This case concerns a class I SAM-dependent methyltransferase from Actinomycetes, an enzyme of the family that transfers methyl groups from S-adenosylmethionine; the chain shown may be one domain of it. The binder was a nanobody. Both chains are numbered sequentially from their first residue.

Target sequence: MIVDTCDHSRRFLDLGCGNGSVAKRVLEAWPQAQVLATDSDADAVVSARATLADFGDRAEVTWDDAGAQLEPGFDVIALNPPFHEGTSVDATLVQHLLDGAARLLADGGELFVVHNSHLRYRDEVQQRFARVEEVARNKRYSVLKARG

Starting nanobody: QVQLQESGGGLVQAGGSLRLSCAASGRSISSYSMGWFRQAPGKEREFVATISWSGKRTYYTDSVKGRFTISRDNAKNTVYLQMNSLKPDDTAVYYCAARRRWARLSTRPEEYGYWGQGTQVTVSS

This is the structural model for those sequences.
Amino acid sequence: MIVDTCDHSRRFLDLGCGNGSVAKRVLEAWPQAQVLATDSDADAVVSARATLADFGDRAEVTWDDAGAQLEPGFDVIALNPPFHEGTSVDATLVQHLLDGAARLLADGGELFVVHNSHLRYRDEVQQRFARVEEVARNKRYSVLKARG
Amino acid sequence: QVQLQESGGGLVQAGGSLRLSCAASGRSISSYSMGWFRQAPGKEREFVATISWSGKRTYYTDSVKGRFTISRDNAKNTVYLQMNSLKPDDTAVYYCAARRRWARLSTRPEEYGYWGQGTQVTVSS
Repeated sequence: MIVDTCDHSRRFLDLGCGNGSVAKRVLEAWPQAQVLATDSDADAVVSARATLADFGDRAEVTWDDAGAQLEPGFDVIALNPPFHEGTSVDATLVQHLLDGAARLLADGGELFVVHNSHLRYRDEVQQRFARVEEVARNKRYSVLKARG
Repeated sequence: QVQLQESGGGLVQAGGSLRLSCAASGRSISSYSMGWFRQAPGKEREFVATISWSGKRTYYTDSVKGRFTISRDNAKNTVYLQMNSLKPDDTAVYYCAARRRWARLSTRPEEYGYWGQGTQVTVSS
């Protein structure tokens, strides 16, 4: 879904990138894409750097707190909130990442929130973005698209 | 990684104009926030102007607002400083600088990792 809607010339942010798998899929699908992947977890950053090693200048990985050191202006942001053991993702962390996404997204940009299908983030995303729609779902994952 | 080379400096009478260019090589600057700094003899290097990698945000030091314009042309891998209504106090070596990729704008020279060699601007009265 995210890959199918991506403009080839656009600047991509993988916010809370984990092992970098979303960033990798974008880079593979769009040969001209430039992707920044960022995470606050040092182990995730190490893993993402390994995942993205072969993409050269098209990939960058940073260790950062919800992109705090980044300049706004990303045309597309993918956000995949971490899943912790038990039943939930830390609600404070999700709010923090959404605040980062709202700051970093360019005017007219699109946010994609990828989350486990049993979790419900629509209300939290709607607190920050005027237009929210579910654009994909399977047994494991749901994707929300947000604008405005 | 990115290498910067300034050009366009010279001698100009007060009230005149110059356009400085900063040609980048080694890597595309499309993901770099860029800045111009200047240093007069006996003074510390001071911030002049900065532009975001998207091109949508700019900042200027107060003494140049309305007279100087920073711009970028990513296709030519070049950043410009258009300097109008020049004053003798603008006399300095002008440096182009870049922050690490994707970084926020900054007015502080210690936050810039890549620097050009500088170009002399001299404004006579």

Every structure here was predicted, and every verdict on binding rests on how the predicted interface was rated, not on a measurement.

In the starting model, all three CDR loops faced a patch made of strand residues Arg11, Gln34, Leu36 and Glu60 and the loop from Ala68 to Phe74. From CDR1, Arg27 of the binder formed a salt bridge with target Asp57, and the backbone of Ser30 hydrogen-bonded to target Arg11. From CDR2, Trp53 lay across Arg11, Glu71, Pro72, Gly73 and Phe74, beside Ser52 and Arg57, which both met Glu71; Arg57 did so through a salt bridge. From CDR3, Trp102 filled the space between Arg11, Gln34, Leu36, Glu60 and Phe74, while Arg101 reached the backbone of Asp57. The backbones of Trp102, Arg104 and Leu105 hydrogen-bonded along the target loop.

Candidate 1: R104I

This swap exchanged a long, charged arginine in CDR3 for a short, nonpolar isoleucine. If the binder took on R104I, its engagement with the target would likely be severely impaired. Arg104 had packed against target Gln69 and Leu70, with a backbone-to-backbone hydrogen bond to Gln69. No dependable placement emerged for Ile104. A plausible reason is that isoleucine lacks arginine's reach and charge. The starting design remained the running best.

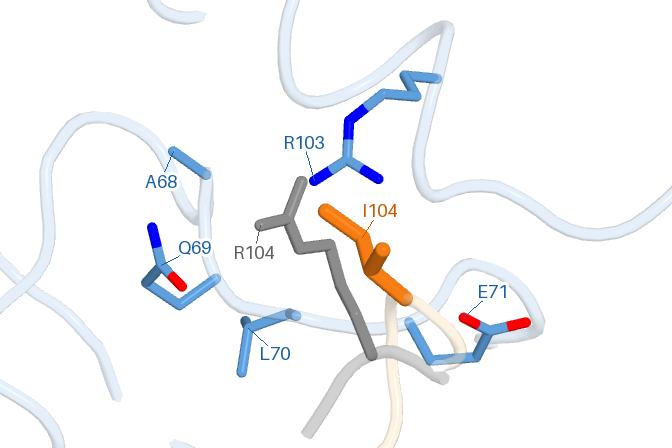
R104I, with the old side chain in gray, the new one in orange and target residues Ala68, Gln69, Leu70, Glu71 and Arg103 in blue, the variant laid onto the earlier design's pose. The close-ups each come from a single predicted structure, whose polar contacts are dashed; only those that persist from model to model count as bonds in the text.

Candidate 2: R100F

Here a CDR3 arginine gave way to an aromatic phenylalanine. With R100F in place, the binder was predicted to underperform the running best by a wide margin. Arg100 had made only slight contact with target Gln69, and the model could not settle Phe100 reliably. So small a contact does not explain so large a drop. The swap was not carried forward.

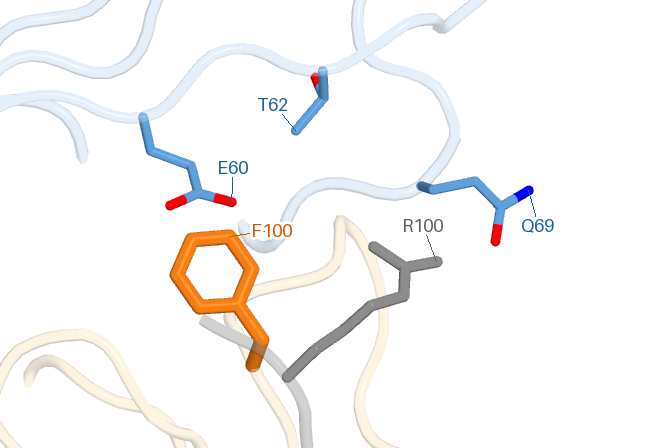
R100F near target residues Glu60, Thr62 and Gln69, the variant laid onto the earlier design's pose.

Candidate 3: S31P/L105D

Two swaps came together: serine to proline in CDR1, and leucine to aspartate in CDR3. Following S31P/L105D, the modelled complex showed strongly impaired binding. Ser31 had lightly touched target Gln34, and the backbone of Leu105 had hydrogen-bonded to target Glu71. Neither new residue received a trustworthy position. Aspartate beside Glu71 may have brought two negative charges together, but the pair was not separated, so the blame cannot be divided. The running best was unchanged.

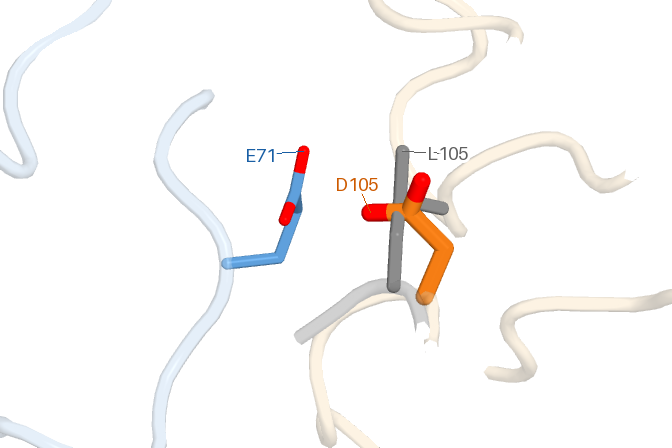
L105D near target residue Glu71, the variant laid onto the earlier design's pose.

Candidate 4: S54T

This swap added one methyl group to a small polar residue in CDR2. If the binder took on S54T, its engagement with the target would likely be enhanced. Ser54 had lightly touched target Pro72; Thr54 kept that touch and added a similar one to Gly73. The extra methyl group probably filled a little more space at this edge of the loop, though the change in contact was small. S54T was carried forward into the new running best.

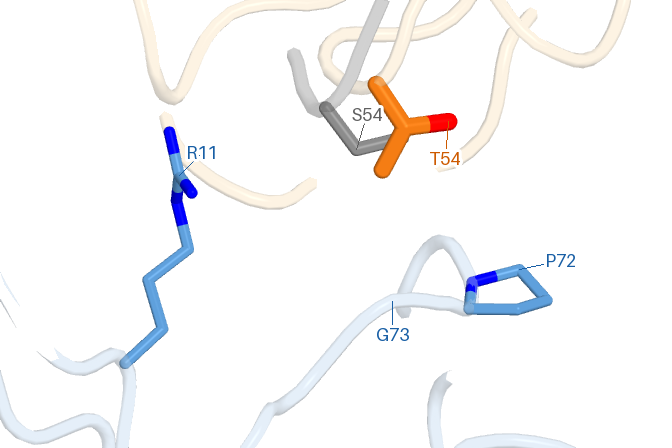
S54T near target residues Arg11, Pro72 and Gly73.

Candidate 5: A103Q

Between Trp102 and Arg104 in CDR3, a small alanine became a longer, polar glutamine. With A103Q in place, the binder was predicted to outperform the running best. Yet both Ala103 and Gln103 made the same slight contacts, with target Gln69 and Glu71. The contacts therefore leave the gain unexplained. A103Q joined S54T in the running best.

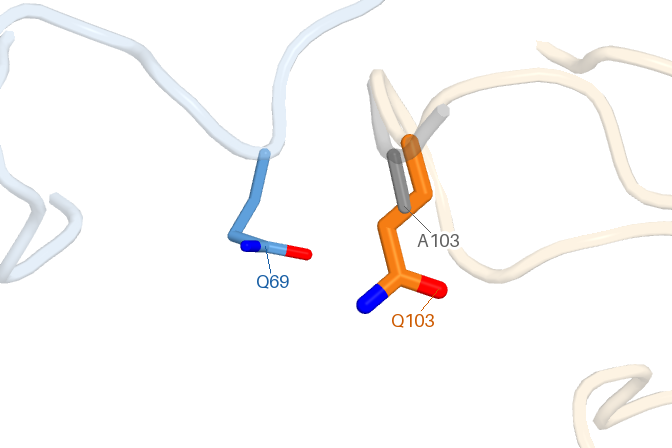
A103Q near target residue Gln69.

Candidate 6: R101K

This CDR3 swap kept the positive charge but replaced arginine's broad head group with lysine's single amine. Following R101K, the modelled complex showed impaired binding. The side chain of Arg101 had hydrogen-bonded to target Gln34 and to the backbone of Asp57, and Lys101 was modelled making both bonds. The listed contacts thus do not account for the loss; the different head group may matter in ways they miss. The running best kept Arg101.

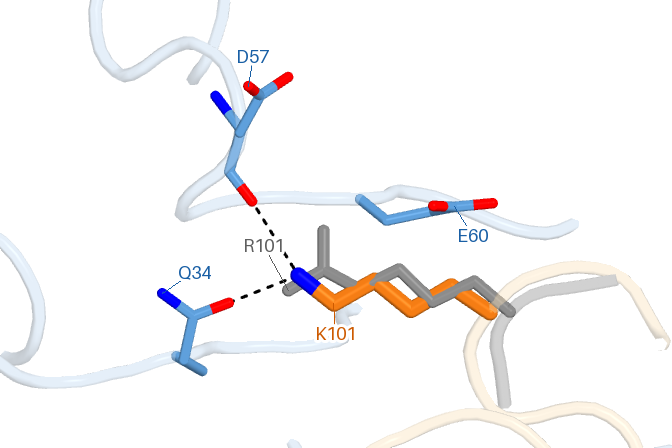
R101K near target residues Gln34, Asp57 and Glu60.

Candidate 7: S30R/R104I

A serine in CDR1 became arginine, while the isoleucine swap at position 104 was tried again, now alongside S54T and A103Q. If the binder took on S30R/R104I, its engagement with the target would likely be severely impaired. In the running best, the side chain of Arg104 also hydrogen-bonded to the backbone of target Ala68, despite lying near the like-charged Arg103 of the target. Neither new side chain could be placed with confidence. R104I alone had already brought a large predicted loss, so it probably contributed here; the effect of S30R remains unknown. Neither swap was kept.

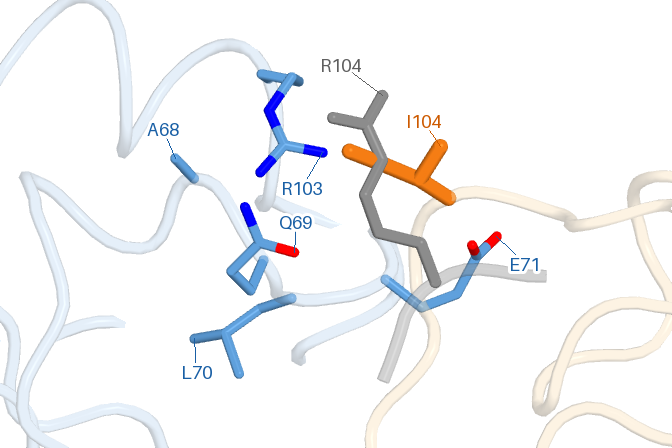
R104I near target residues Ala68, Gln69, Leu70, Glu71 and Arg103, the variant laid onto the earlier design's pose.

Candidate 8: S30K/W53Y

Lysine replaced serine in CDR1, and tyrosine replaced the broad tryptophan of CDR2. With S30K/W53Y in place, the binder was predicted to underperform the running best by a wide margin. Lys30 gained a hydrogen bond to target Ser9, but the backbone bond from position 30 to Arg11 was gone. Tyr53 hydrogen-bonded to the backbone of Glu71 and Pro72, yet no longer packed against Pro72 or Phe74. Elsewhere, binder Arg27 lost its packing on Asp57, and Lys56 its salt bridge with Asp107. Tyrosine's smaller ring may have covered too little surface, but the two swaps cannot be told apart. The running best stood.

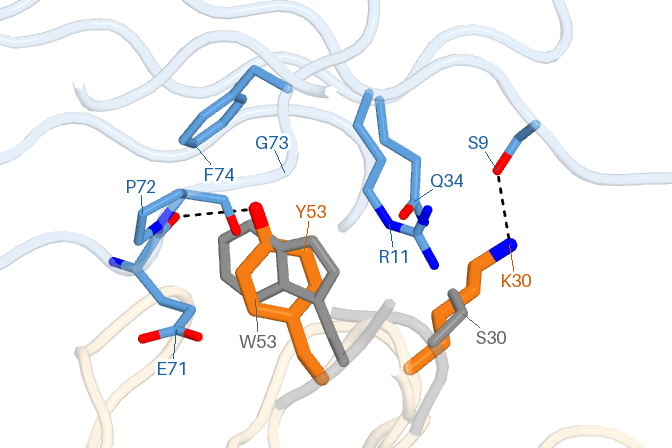
S30K/W53Y near target residues Ser9, Arg11, Gln34, Glu71, Pro72, Gly73 and Phe74.

Candidate 9: S28G

This swap removed a small polar side chain from CDR1. Following S28G, the modelled complex showed essentially unchanged binding. Neither Ser28 nor Gly28 held a steady contact with the target, which fits the neutral result. Binder Arg104 shifted slightly, packing on target Glu71 and no longer on Leu70. With nothing clearly gained, Ser28 stayed in the running best.

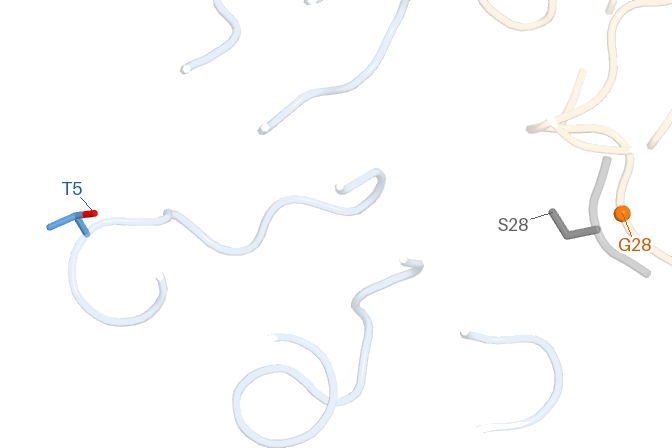
S28G near target residue Thr5.

Candidate 10: S52D

In CDR2, a small neutral serine became a negatively charged aspartate. If the binder took on S52D, its engagement with the target would likely be severely impaired. Ser52 had packed against target Glu71, whereas Asp52 had no reliable modelled position. Repulsion between two acidic side chains is the likeliest reason. Ser52 was retained.

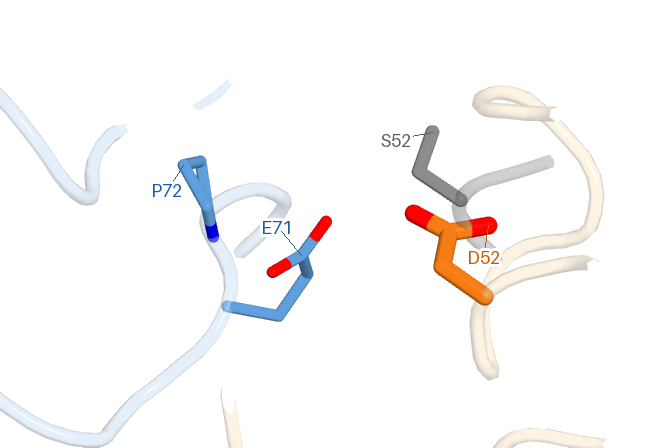
S52D near target residues Glu71 and Pro72.

Candidate 11: R27A

This swap cut a long, charged CDR1 side chain back to a methyl group. With R27A in place, the binder was predicted to match the running best. That was so even though Arg27 had packed on target Asp57 and formed a salt bridge with it, and Ala27 held no steady contact at all. The salt bridge probably added little, perhaps because an exposed charge pair gains little over contact with water. The running best kept Arg27.

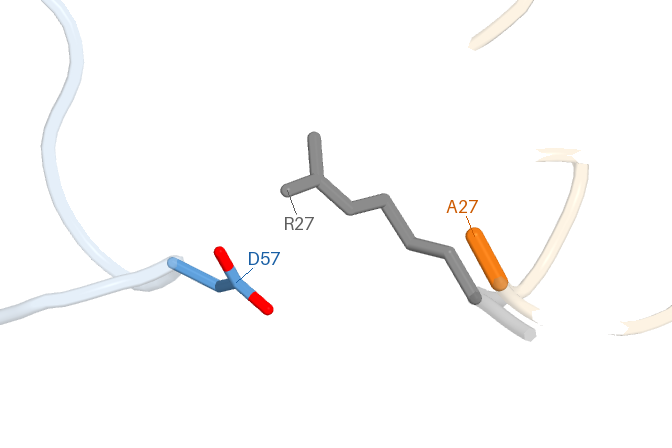
R27A near target residue Asp57.

Candidate 12: R101I

Position 101 in CDR3 was revisited, this time with a nonpolar side chain. Following R101I, the modelled complex showed strongly impaired binding. The hydrogen bonds from Arg101 to target Gln34 and to the backbone of Asp57 disappeared, leaving Ile101 with a slight contact to Glu60. Binder Arg104 also lost its packing on Leu70. Isoleucine's side chain cannot form hydrogen bonds, which probably explains much of the loss. Arg101 stayed.

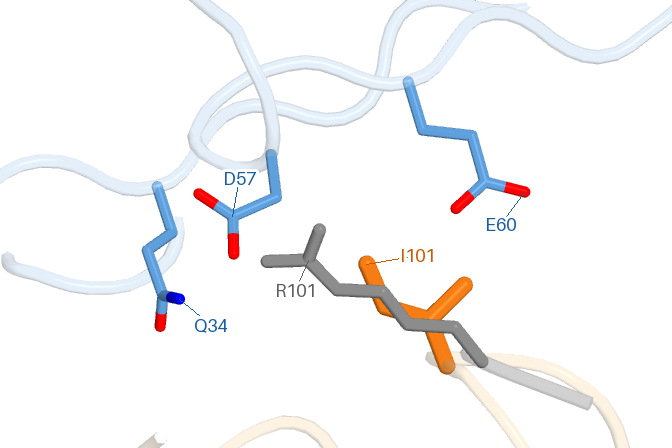
R101I near target residues Gln34, Asp57 and Glu60.

Candidate 13: R99L/R108P

Two CDR3 arginines were replaced together, one by leucine and the other by proline. If the binder took on R99L/R108P, its engagement with the target would likely be enhanced. None of the four residues, old or new, held a steady contact with the target. Binder Arg104 gained packing on target Arg103, while Arg27 lost its packing on Asp57. These shifts do not clearly explain the gain, and neither swap can be credited separately. Both were carried forward with S54T and A103Q.

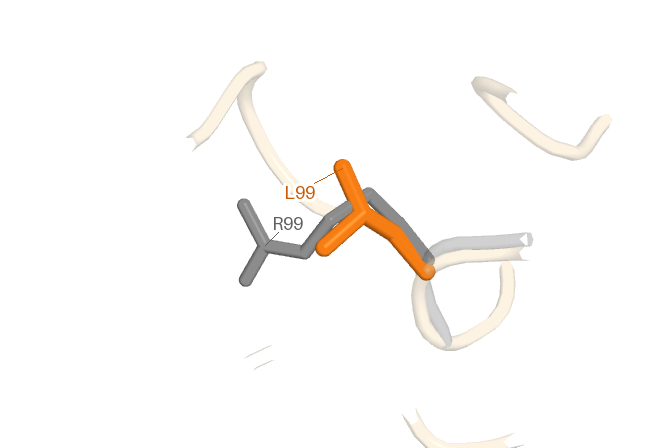
R99L, with no target residue close enough to be drawn.

Candidate 14: T54H

The CDR2 position that had changed from serine to threonine now received a larger, ring-bearing histidine. With T54H in place, the binder was predicted to underperform the running best by a wide margin. Thr54 had lightly touched target Arg11, Pro72 and Gly73; His54 could not be positioned reliably. Its bulk was probably too much for a site where only small residues had fared well. Thr54 remained.

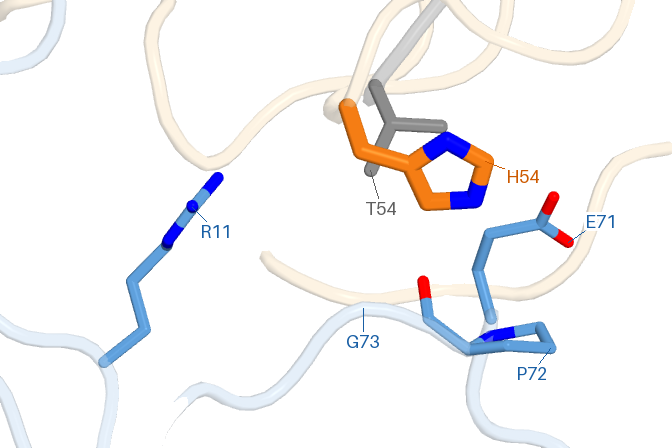
T54H near target residues Arg11, Glu71, Pro72 and Gly73.

Candidate 15: S30F

At position 30 in CDR1, the small serine was exchanged for a large aromatic residue. Following S30F, the modelled complex showed improved binding. Ser30 had only lightly touched target Arg11 in the running best. Phe30 packed against both Arg11 and Gln34, and its backbone hydrogen-bonded to Arg11. Binder Trp102 also gained packing on Glu60. The broad ring probably covered target surface that serine had left open. S30F entered the running best.

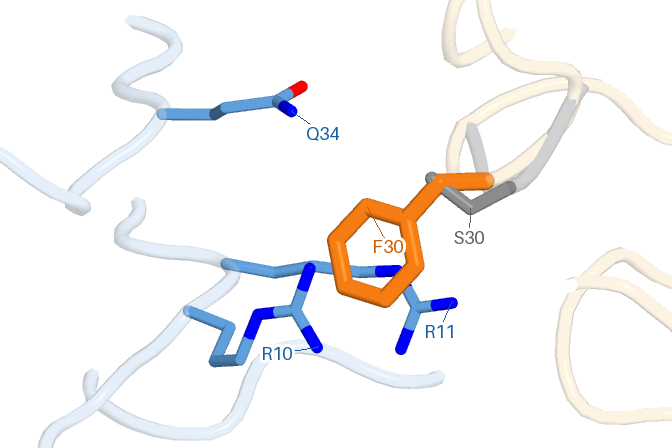
S30F near target residues Arg10, Arg11 and Gln34.

Candidate 16: S33E

This swap placed a longer, negatively charged side chain in CDR1. If the binder took on S33E, its engagement with the target would likely be severely impaired. Ser33 had lightly touched target Glu71, and no dependable position was found for Glu33. As the two glutamates would carry like charges, repulsion is a reasonable inference. The running best kept Ser33.

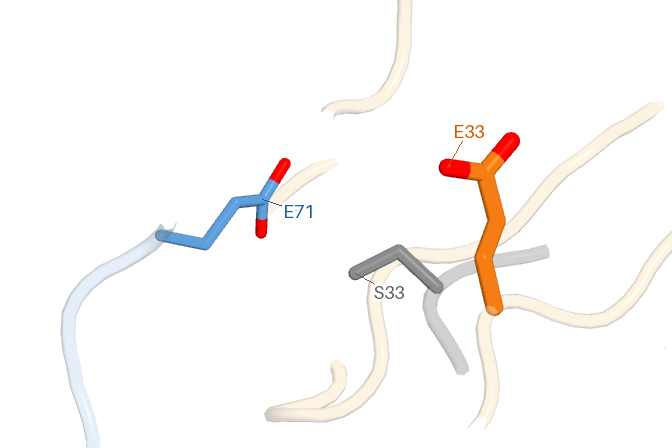
S33E near target residue Glu71.

The best design overall was therefore the one carrying S30F/S54T/R99L/A103Q/R108P, predicted to bind far better than the starting nanobody.

Final nanobody: QVQLQESGGGLVQAGGSLRLSCAASGRSIFSYSMGWFRQAPGKEREFVATISWTGKRTYYTDSVKGRFTISRDNAKNTVYLQMNSLKPDDTAVYYCAALRRWQRLSTPPEEYGYWGQGTQVTVSS

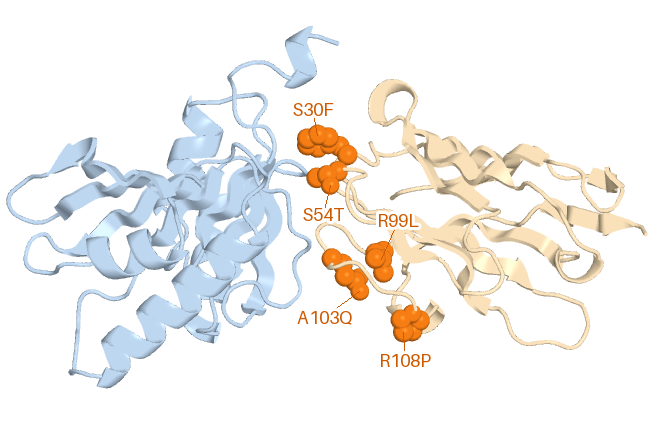
The whole final complex, with the target in pale blue, the binder in pale orange and the side chains that differ from the start as orange spheres.

What this target wants from a binder

The predictions favor a broad aromatic surface flanked by well-placed arginines. In the final model, Trp102 packs among target Arg11, Gln34, Leu36, Glu60 and Phe74, and Trp53 covers Arg11, Glu71, Pro72 and Phe74. Trp102 was never varied, and Trp53 only alongside another swap, so their importance is inferred mainly from their contacts. At position 30, a large aromatic side chain is favored, since phenylalanine extends the packing over Arg11 and Gln34. Lysine and arginine there were tried only in company, so they remain unjudged.

Arginine is favored at 101, where lysine was worse and isoleucine far worse, and at 104, where isoleucine failed both alone and in company. Arg100 also seems worth keeping, though its slight contact does not say why. Arg57, untested, pairs with Glu71. Arg27 appears dispensable despite its salt bridge: a visible contact is not always a valuable one.

Around Glu71, the predictions warn against added negative charge. Acidic swaps at 52 and 33 were each heavily penalized, and the one at 105 belonged to a failed pair. Small neutral serines suit 52 and 33. Position 54 favors a compact residue, threonine over serine, and not histidine. Glutamine is favored at 103, and leucine with proline at 99 and 108, but the contacts explain neither result, and the last two are supported only as a pair.